Reshaping a nanobody against the Escherichia coli ProP effector

The target is the ProP effector of Escherichia coli, and the sequence used here may cover just one domain of it. The site is a surface of helices and adjoining loops, where hydrophobic side chains lie among charged and polar ones.

Target sequence: MTKRQRKNRKRINRLVEHWPELFNREKIQPLKVEIPNDLIQDIAIRELAFGAGALRAAVASYVQSPRYYRALMAGGARYDLKGQPCGKVTPQEQKEAETRLMVLNDRQKARKPR

Starting nanobody sequence: EVQLVESGGGLVQPGGSLRLSCAASGFTFSKYWMSWVRQAPGKGLEWVAVISQDGSDKDYVDSVKGRFTISRDNAKKSLYLQMNSLRAEDTAVYYCARDPLWFLLSGDADLFVRGQGTLVTVSS

Co-folded model of the target and the binder:
């Protein structure tokens, strides 16, 4: 396991620990678009030791992944902190997620000189 | 209408300093994380720095840590980037943006709210 993979795993583990109704390693789901604001508010209400910079990094690790892009491509509902449906992934958002997955795959290929 | 207007770019020698400013309007500035992103000639967008709503948390891309400082003034609805010890590789168009995490979450390019940019050229 690389250092980057270990760091991303720790970041996602903190999300699962504090919001298990939304974050689950077995089921990656589209998130409410404004979820970072809800998370910050919940951190303040519950007085969690979770700084905003660490939170941003953790959410970014979750959403900048092939699994999240595939979840968006599948469409369907978006989910809030309580795991409740709150909006839908639009066809445009599905298409853009496909483009992001293609770009990520192309970057992996381009890392090997030929 | 949501607007972000950058200023303060220009030509500077390596080792020099610039201070970029961004004036925000049309939204509740203090409710958003704000970022600077940049685009070097012929390259894609690179996130540079982020600041939380009240300014208490900041983060930077490794290549600028120790040289750049992001700050904000919520009363003036303004975002700033102090750039010190500038290098040729810092040459780019710099954009003020609501933090792109929202864009990454949604997949909707319309949620990527940024200005038109200000050019920084570091000439050796």
């Amino acid at each position: 396991m690389t250092k980057r993979q270990r760091k991303n795993r720790k970041r996602i583990n903190r999300l699962v620990e504090h919001w298990p109704e939304l974050f689950n390693r077995e089921k990656i789901q589209p998130l409410k678009v404004e979820i970072p604001n809800d998370l910050i508010q919940d951190i303040a209400i519950r007085e969690l030791a979770f700084g905003a910079g660490a939170l941003r990094a953790a959410v970014a690790s979750y959403v900048q992944s092939p699994r999240y892009y595939r979840a968006l491509m599948a469409g369907g509902a978006r989910y809030d902190l309580k795991g409740q449906p709150c909006g839908k992934v639009t066809p445009q958002e599905q298409k853009e997620a496909e483009t992001r997955l293609m770009v990520l795959n192309d970057r992996q290929k381009a890392r090997k000189p030929r | 209408e949501v607007q972000l207007v950058e200023s303060g770019g220009g030509l500077v020698q390596p080792g020099g300093s610039l201070r970029l400013s961004c004036a925000a309007s049309g939204f509740t500035f203090s409710k958003y994380w704000m970022s600077w992103v940049r685009q070097a000639p012929g390259k894609g967008l690179e996130w540079v720095a982020v600041i939380s709503q009240d300014g208490s948390d900041k983060d930077y891309v490794d290549s600028v840590k120790g040289r750049f400082t992001i700050s904000r003034d919520n009363a003036k609805k303004s975002l700033y980037l102090q750039m010190n010890s500038l290098r040729a590789e810092d040459t780019a168009v710099y954009y003020c943006a609501r933090d792109p995490l929202w864009f990454l979450l949604s997949g909707d390019a319309d949620l990527f709210v940024r200005g038109q940019g200000t050019l920084v050229t570091v000439s050796s």

Every structure and binding effect described here is computed rather than measured. Residues are numbered sequentially along each chain, without an antibody numbering scheme.

The starting binder makes most of its contacts through CDR3, its third binding loop. There, binder L101 and L105 sit against target P36 and nearby hydrophobic residues, and binder D99 forms a salt bridge with target R56. From CDR1, W33 covers target I40, A52, L55 and R56. Each trial makes one substitution in the binder and is compared with the reference, the best design so far, which at first is the starting nanobody.

Trial 1 makes S106D, and computed binding goes down. The original CDR3 serine touches target V33 and has a backbone hydrogen bond with target R78. The variant cannot be placed reliably on the target, so its contacts are unknown. One plausible cause is that aspartate brings a negative charge close to target E93.

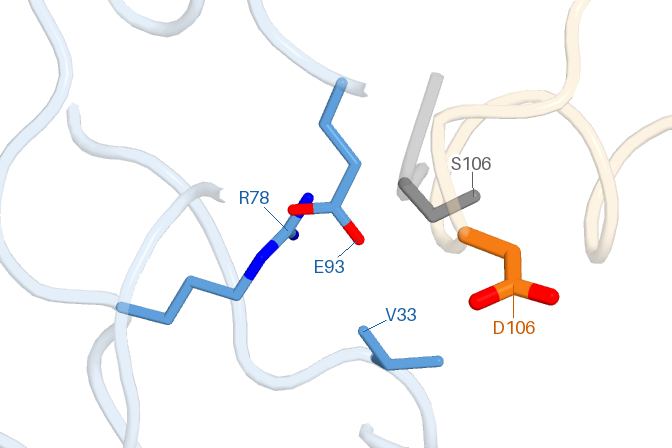
Close-up of S106D, with the old side chain in gray, the new one in orange, and target V33, R78 and E93 in blue. Throughout, dashed lines are the polar contacts of just the one model drawn; the text counts only contacts that most of the models share.

Trial 2, L101F, leaves predicted binding about the same. Leucine contacts target P36, R56, V59 and A60, while phenylalanine keeps the first two and trades the others for target L55. Binder S106 gains a hydrogen bond to target E93, but binder D99 loses its salt bridge with target R56. These changes may cancel out, and the reference keeps its leucine.

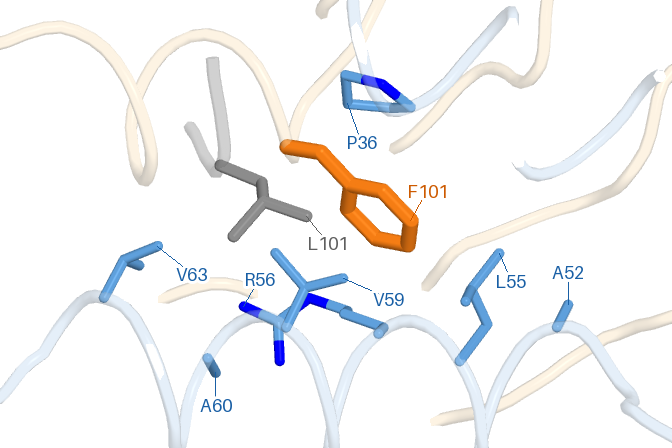
L101F among target P36, L55, R56, V59 and A60.

In trial 3, L101W is predicted to bind worse. No dependable arrangement of the complex emerges to show what replaces the leucine's contacts. Since phenylalanine is tolerated, the larger double ring of tryptophan may exceed the room available near target P36 and R56.

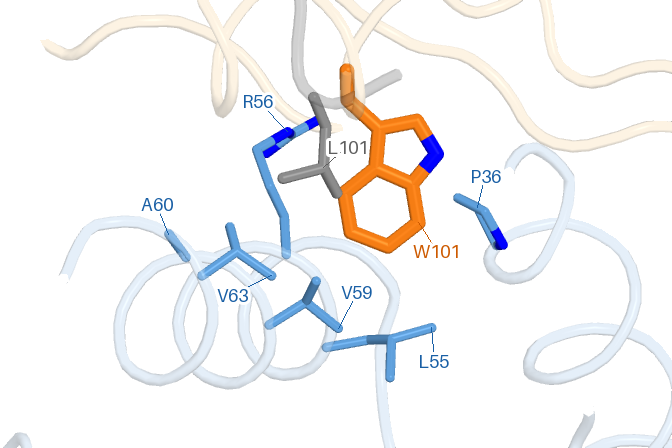
L101W with target P36, L55, R56, V59 and A60.

Trial 4 introduces L105K, which comes out behind in the prediction. This CDR3 leucine nestles among target L31, I35, P36 and V63, with backbone hydrogen bonds to target Y68 and R78. The lysine variant's position on the target is uncertain, but burying a charge among such nonpolar neighbors is usually costly and could account for the result.

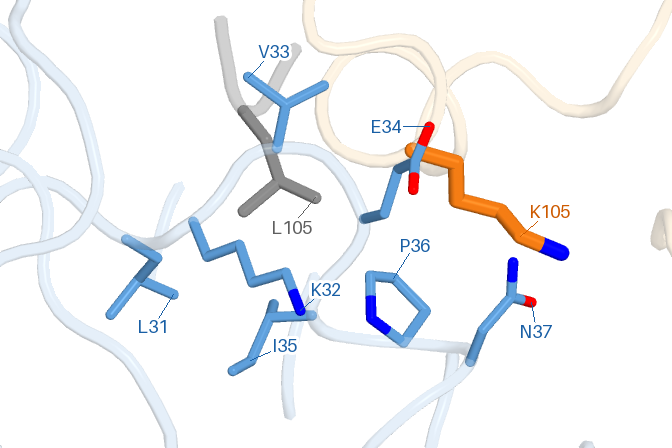
L105K, with the variant laid onto the earlier design's pose, near target L31, V33, I35 and P36.

With G107L in trial 5, computed binding goes up. Glycine, having no side chain, only grazes the target, whereas leucine reaches from CDR3 to target Y69, L72, E96, A97 and R100. Elsewhere, binder W33 gains a hydrogen bond to target N37, and binder Q53 and D57 pick up contacts with target N37 and I40, respectively. Binder F103 and L104 lose their backbone hydrogen bonds with target R100, a cost that the newly covered hydrophobic surface probably helps outweigh. This design becomes the reference.

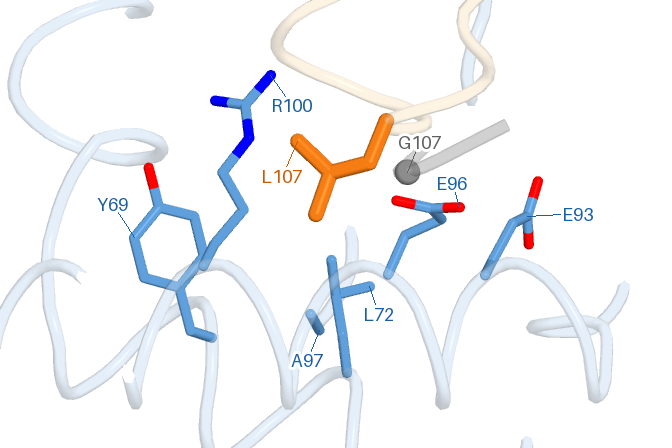
G107L beside target Y69, L72, E96, A97 and R100.

Trial 6, L105I, is predicted to boost binding greatly. Isoleucine retains the contacts with target L31 and P36 and the backbone hydrogen bonds with target Y68 and R78, while exchanging target V33 and I35 for V59. Next door, binder S106 gains hydrogen bonds with target R78 and E93, and binder D108 comes into contact with that same glutamate. Isoleucine is as large as leucine but branches closer to the backbone, which may seat this stretch of CDR3 better. The reference now carries G107L and L105I.

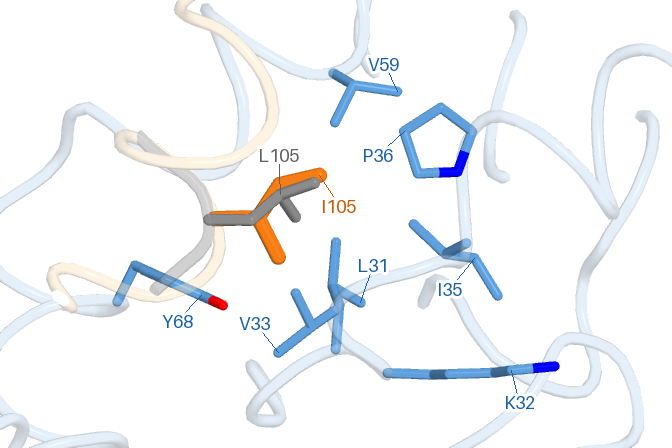
L105I surrounded by target L31, V33, I35, P36, V59 and Y68.

Trial 7 makes D59Q in CDR2, and the design falls far behind in the prediction. Both side chains touch target G53. The losses appear in CDR1, where binder K31 and W33 give up their hydrogen bonds with target N37, and W33 also leaves target P36. Removing the charge or lengthening the side chain may shift the whole binder, though the local contact does not reveal how.

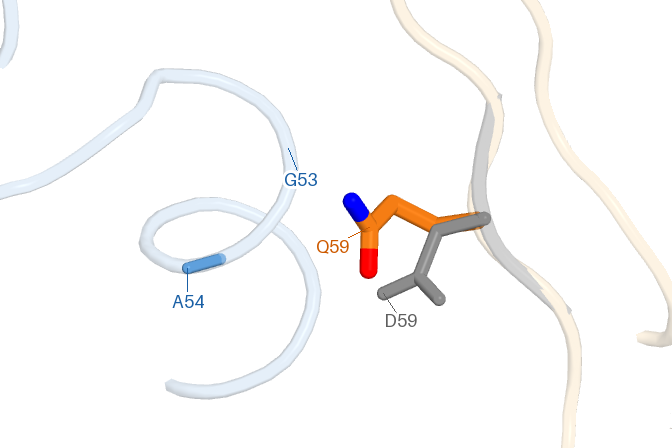
D59Q, with the old binder laid onto the new pose, next to target G53 and A54.

In trial 8, D108N makes no appreciable difference to computed binding. The CDR3 aspartate lies against target E93, placing two negative charges close together. Asparagine preserves the contact without the charge, but binder S106 loses its hydrogen bond to that glutamate. Either the repulsion matters little or its relief is offset, and the reference is unchanged.

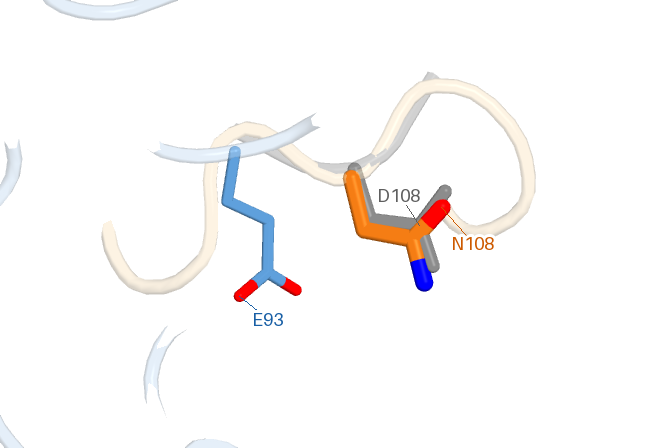
D108N alongside target E93.

D57W, in trial 9, comes out about level in the prediction. The CDR2 aspartate touches target I40 and A52, and tryptophan extends that reach to target G53 and R56. However, binder W33 loses contact with target A52 and L55, and binder framework residue W47 parts from target R56. The new ring seems to gain surface at its neighbors' expense, and it is not carried forward.

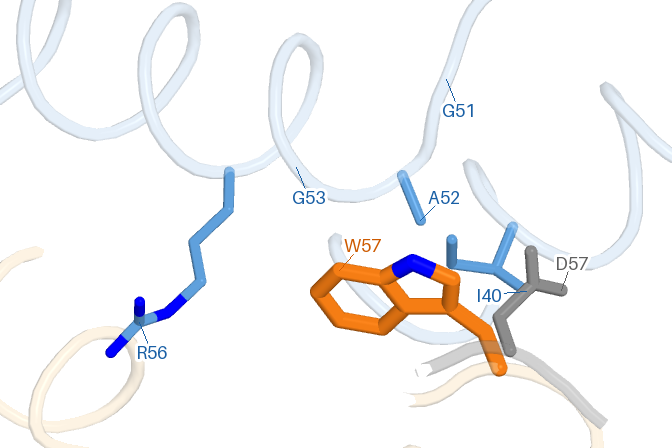
D57W with target I40, A52, G53 and R56.

Trial 10 makes W33I, and computed binding drops sharply. In the reference, this CDR1 tryptophan spans target P36, I40, A52 and L55 and hydrogen bonds to target N37. Isoleucine reaches only I40 on the target, and binder K31, Q53 and D57 lose contacts too. A small aliphatic side chain apparently cannot stand in for a broad ring that also offers a hydrogen bond donor.

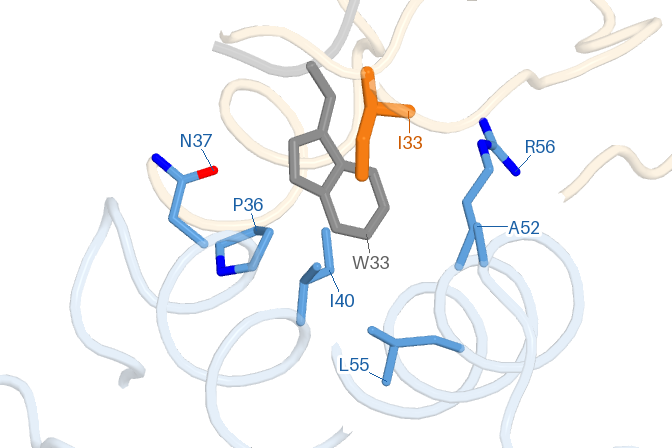
W33I facing target P36, N37, I40, A52 and L55.

Trial 11, K31H, is predicted to diminish binding. Either residue at this CDR1 position makes a backbone hydrogen bond with target N37, so the contacts do not explain the decline. Losing lysine's positive charge is one possibility, since histidine is mostly uncharged at neutral pH.

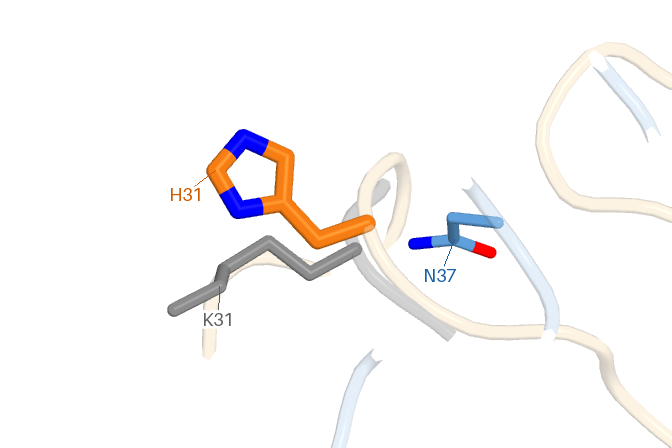
K31H next to target N37.

With D108R in trial 12, the design is predicted to bind far worse. Arginine still touches target E93, but no salt bridge appears despite the opposite charges. Across the interface, binder W33 loses its hydrogen bond to target N37, and binder Q53 and D57 lose contact with target N37 and I40, respectively. The long side chain may disturb how the binder sits.

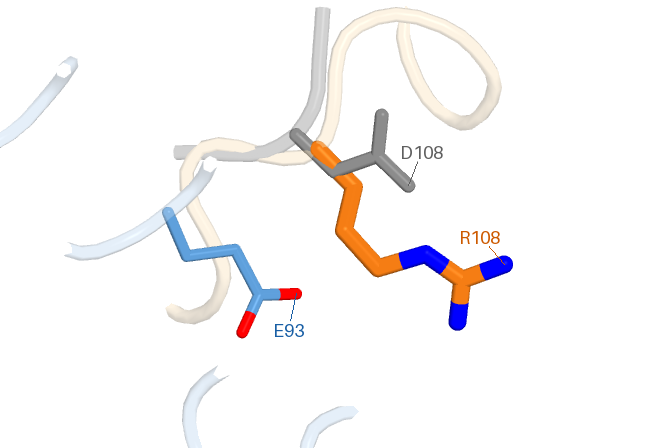
D108R alongside target E93.

Trial 13 tries D108Y, and computed binding goes down. Tyrosine keeps the contact with target E93 and adds one with target Q92, so lost contacts are not the explanation. Taken together, the results for asparagine, arginine and tyrosine suggest that compact size matters more than charge at this position.

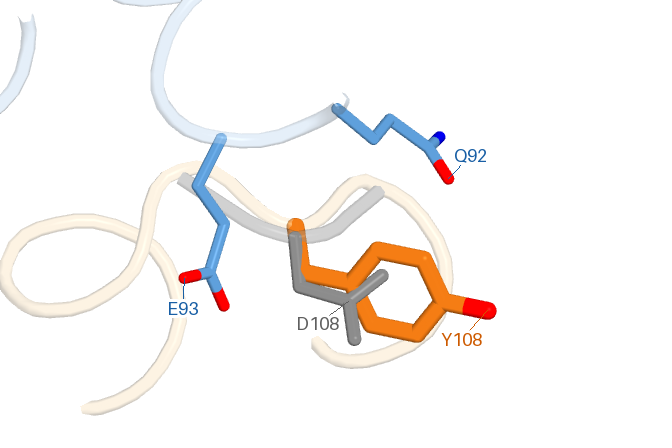
D108Y with target Q92 and E93.

In trial 14, S106E comes out far behind in the prediction. Glutamate still touches target V33, but it forfeits the serine's backbone hydrogen bond with target R78 and its hydrogen bond to target E93. It also sets a negative charge beside E93, and binder D108 loses contact with that target residue. Both acidic replacements for this serine fare poorly, which supports charge repulsion as a cause.

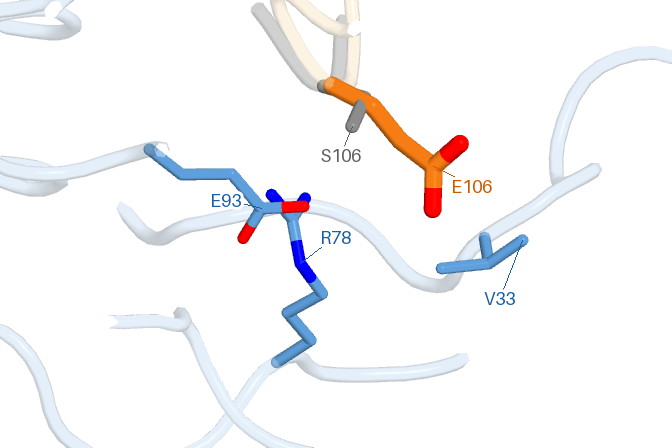
S106E among target V33, R78 and E93.

Trial 15 makes W102F, which is predicted to bind better. The CDR3 tryptophan contacts target V33, E34, P36 and N37, while phenylalanine keeps only E34 and P36. Binder I105 now reaches target V33, so the smaller ring may let the loop settle more snugly even though the ring itself touches less. W102F joins G107L and L105I in the reference.

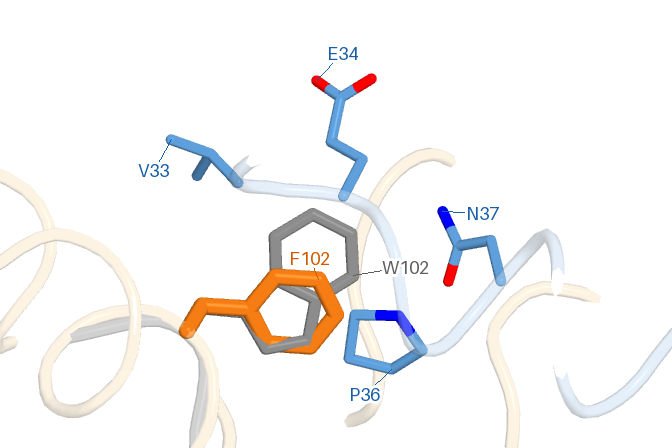
W102F beside target V33, E34, P36 and N37.

Q53L, in trial 16, is predicted to diminish binding greatly. Both side chains reach from CDR2 to target N37. Binder W33 and F102 gain contacts with target R56 and N37, respectively, while binder S106 loses its hydrogen bond to target E93. These shifts do not clearly explain so large a decline, although polar glutamine may suit the target's asparagine better than leucine does.

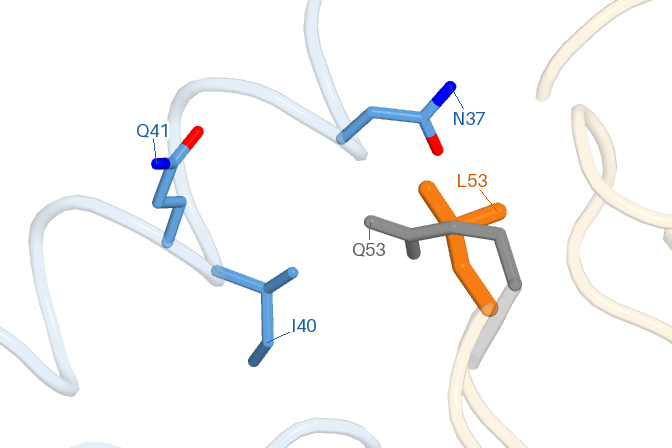
Q53L near target N37, I40 and Q41.

Trial 17 introduces W33L, and computed binding falls steeply. Leucine keeps no consistent hold on the target, giving up the tryptophan's hydrophobic contacts and its hydrogen bond to target N37. Binder D57, D99 and I105 also lose contacts. As with isoleucine, hydrophobic character alone seems insufficient without the ring's reach and polar nitrogen.

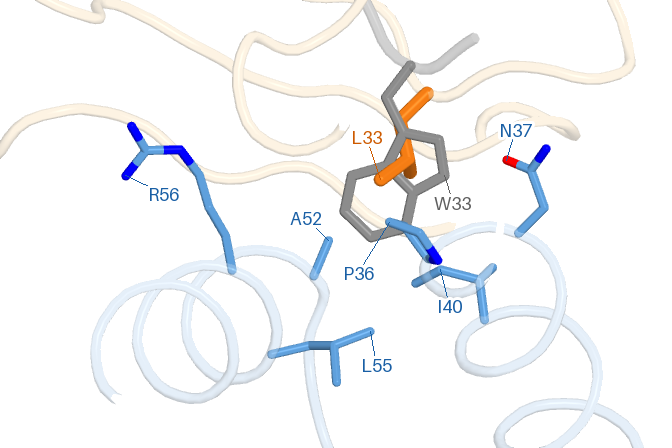
W33L facing target P36, N37, I40, A52 and L55.

In trial 18, F103W leaves computed binding essentially unchanged. Either CDR3 ring rests against target R100, and the larger one finds no new partner. The position appears to have room for extra bulk without rewarding it, and phenylalanine stays in the reference.

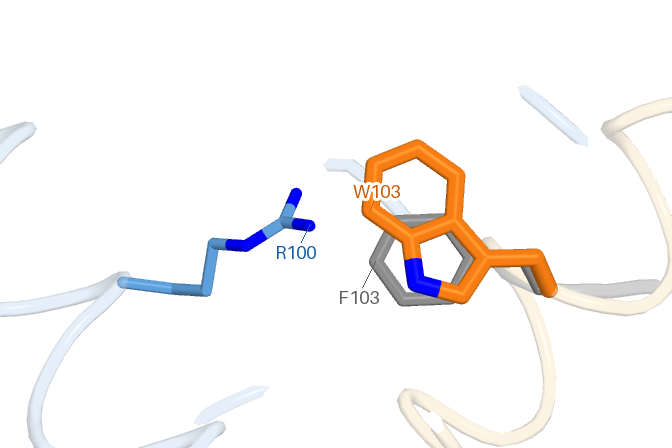
F103W next to target R100.

Trial 19 makes L101W on the current reference, and it is predicted to bind far worse. Tryptophan retains target P36 and R56 but exchanges target V59 and A60 for L55. Binder K31 and W33 lose their hydrogen bonds with target N37, and W33 loses touch with target P36. The new ring may crowd binder W33, which uses the same patch, in keeping with the size limit suggested by trial 3.

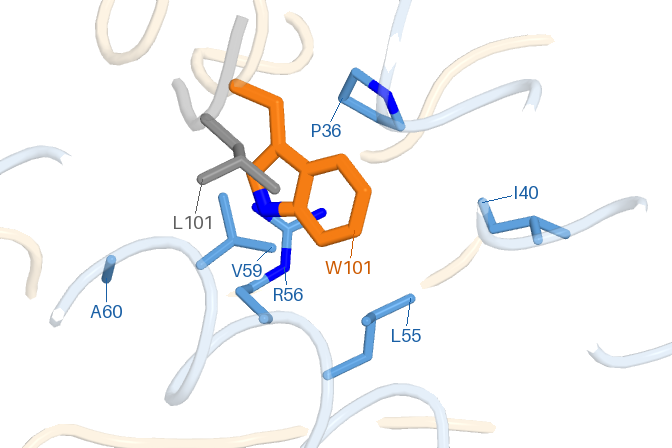
L101W among target P36, I40, L55, R56, V59 and A60.

The best design overall is the reference established in trial 15. It carries W102F, L105I and G107L, all in CDR3, and is predicted to bind far better than the starting nanobody, with a confidently modelled interface.

Final nanobody sequence: EVQLVESGGGLVQPGGSLRLSCAASGFTFSKYWMSWVRQAPGKGLEWVAVISQDGSDKDYVDSVKGRFTISRDNAKKSLYLQMNSLRAEDTAVYYCARDPLFFLISLDADLFVRGQGTLVTVSS

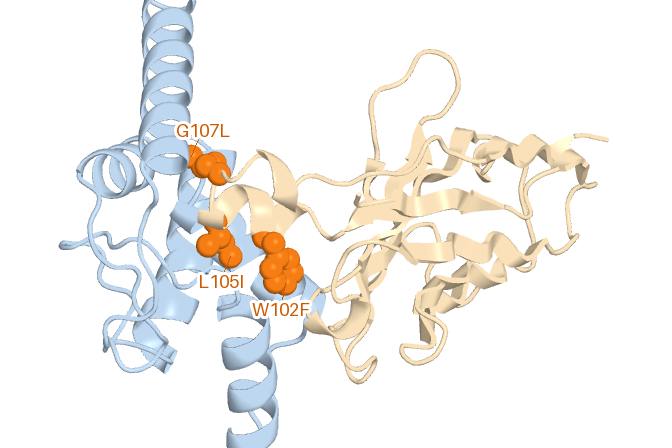
The whole final complex, with the target in pale blue, the binder in pale orange, and the W102F, L105I and G107L side chains as orange spheres.

Against this target, the predictions favor a CDR3 with closely fitted hydrophobic side chains. That means leucine at binder position 107 to cover target Y69, L72 and A97, isoleucine at 105 against target L31, V33, P36 and V59, and phenylalanine at 102 beside target E34 and P36. Binder position 101 accepts leucine or phenylalanine, and 103 accepts phenylalanine or tryptophan. Near target E93, small polar residues are preferred, with serine at binder position 106 and aspartate or asparagine at 108.

Outside that loop, the predictions favor keeping binder W33 for its broad contact and its hydrogen bond to target N37, together with binder K31, Q53 and D59. In the final model, binder K31 and D99 form salt bridges with target E34 and R56, respectively. The binder substitutions to avoid are lysine at 105, an acidic residue at 106, tryptophan at 101, a bulky residue at 108 and a smaller aliphatic residue at 33. Added size is favored where it covers open hydrophobic surface, as at 107, and brings no predicted benefit where it displaces contacts the binder already makes.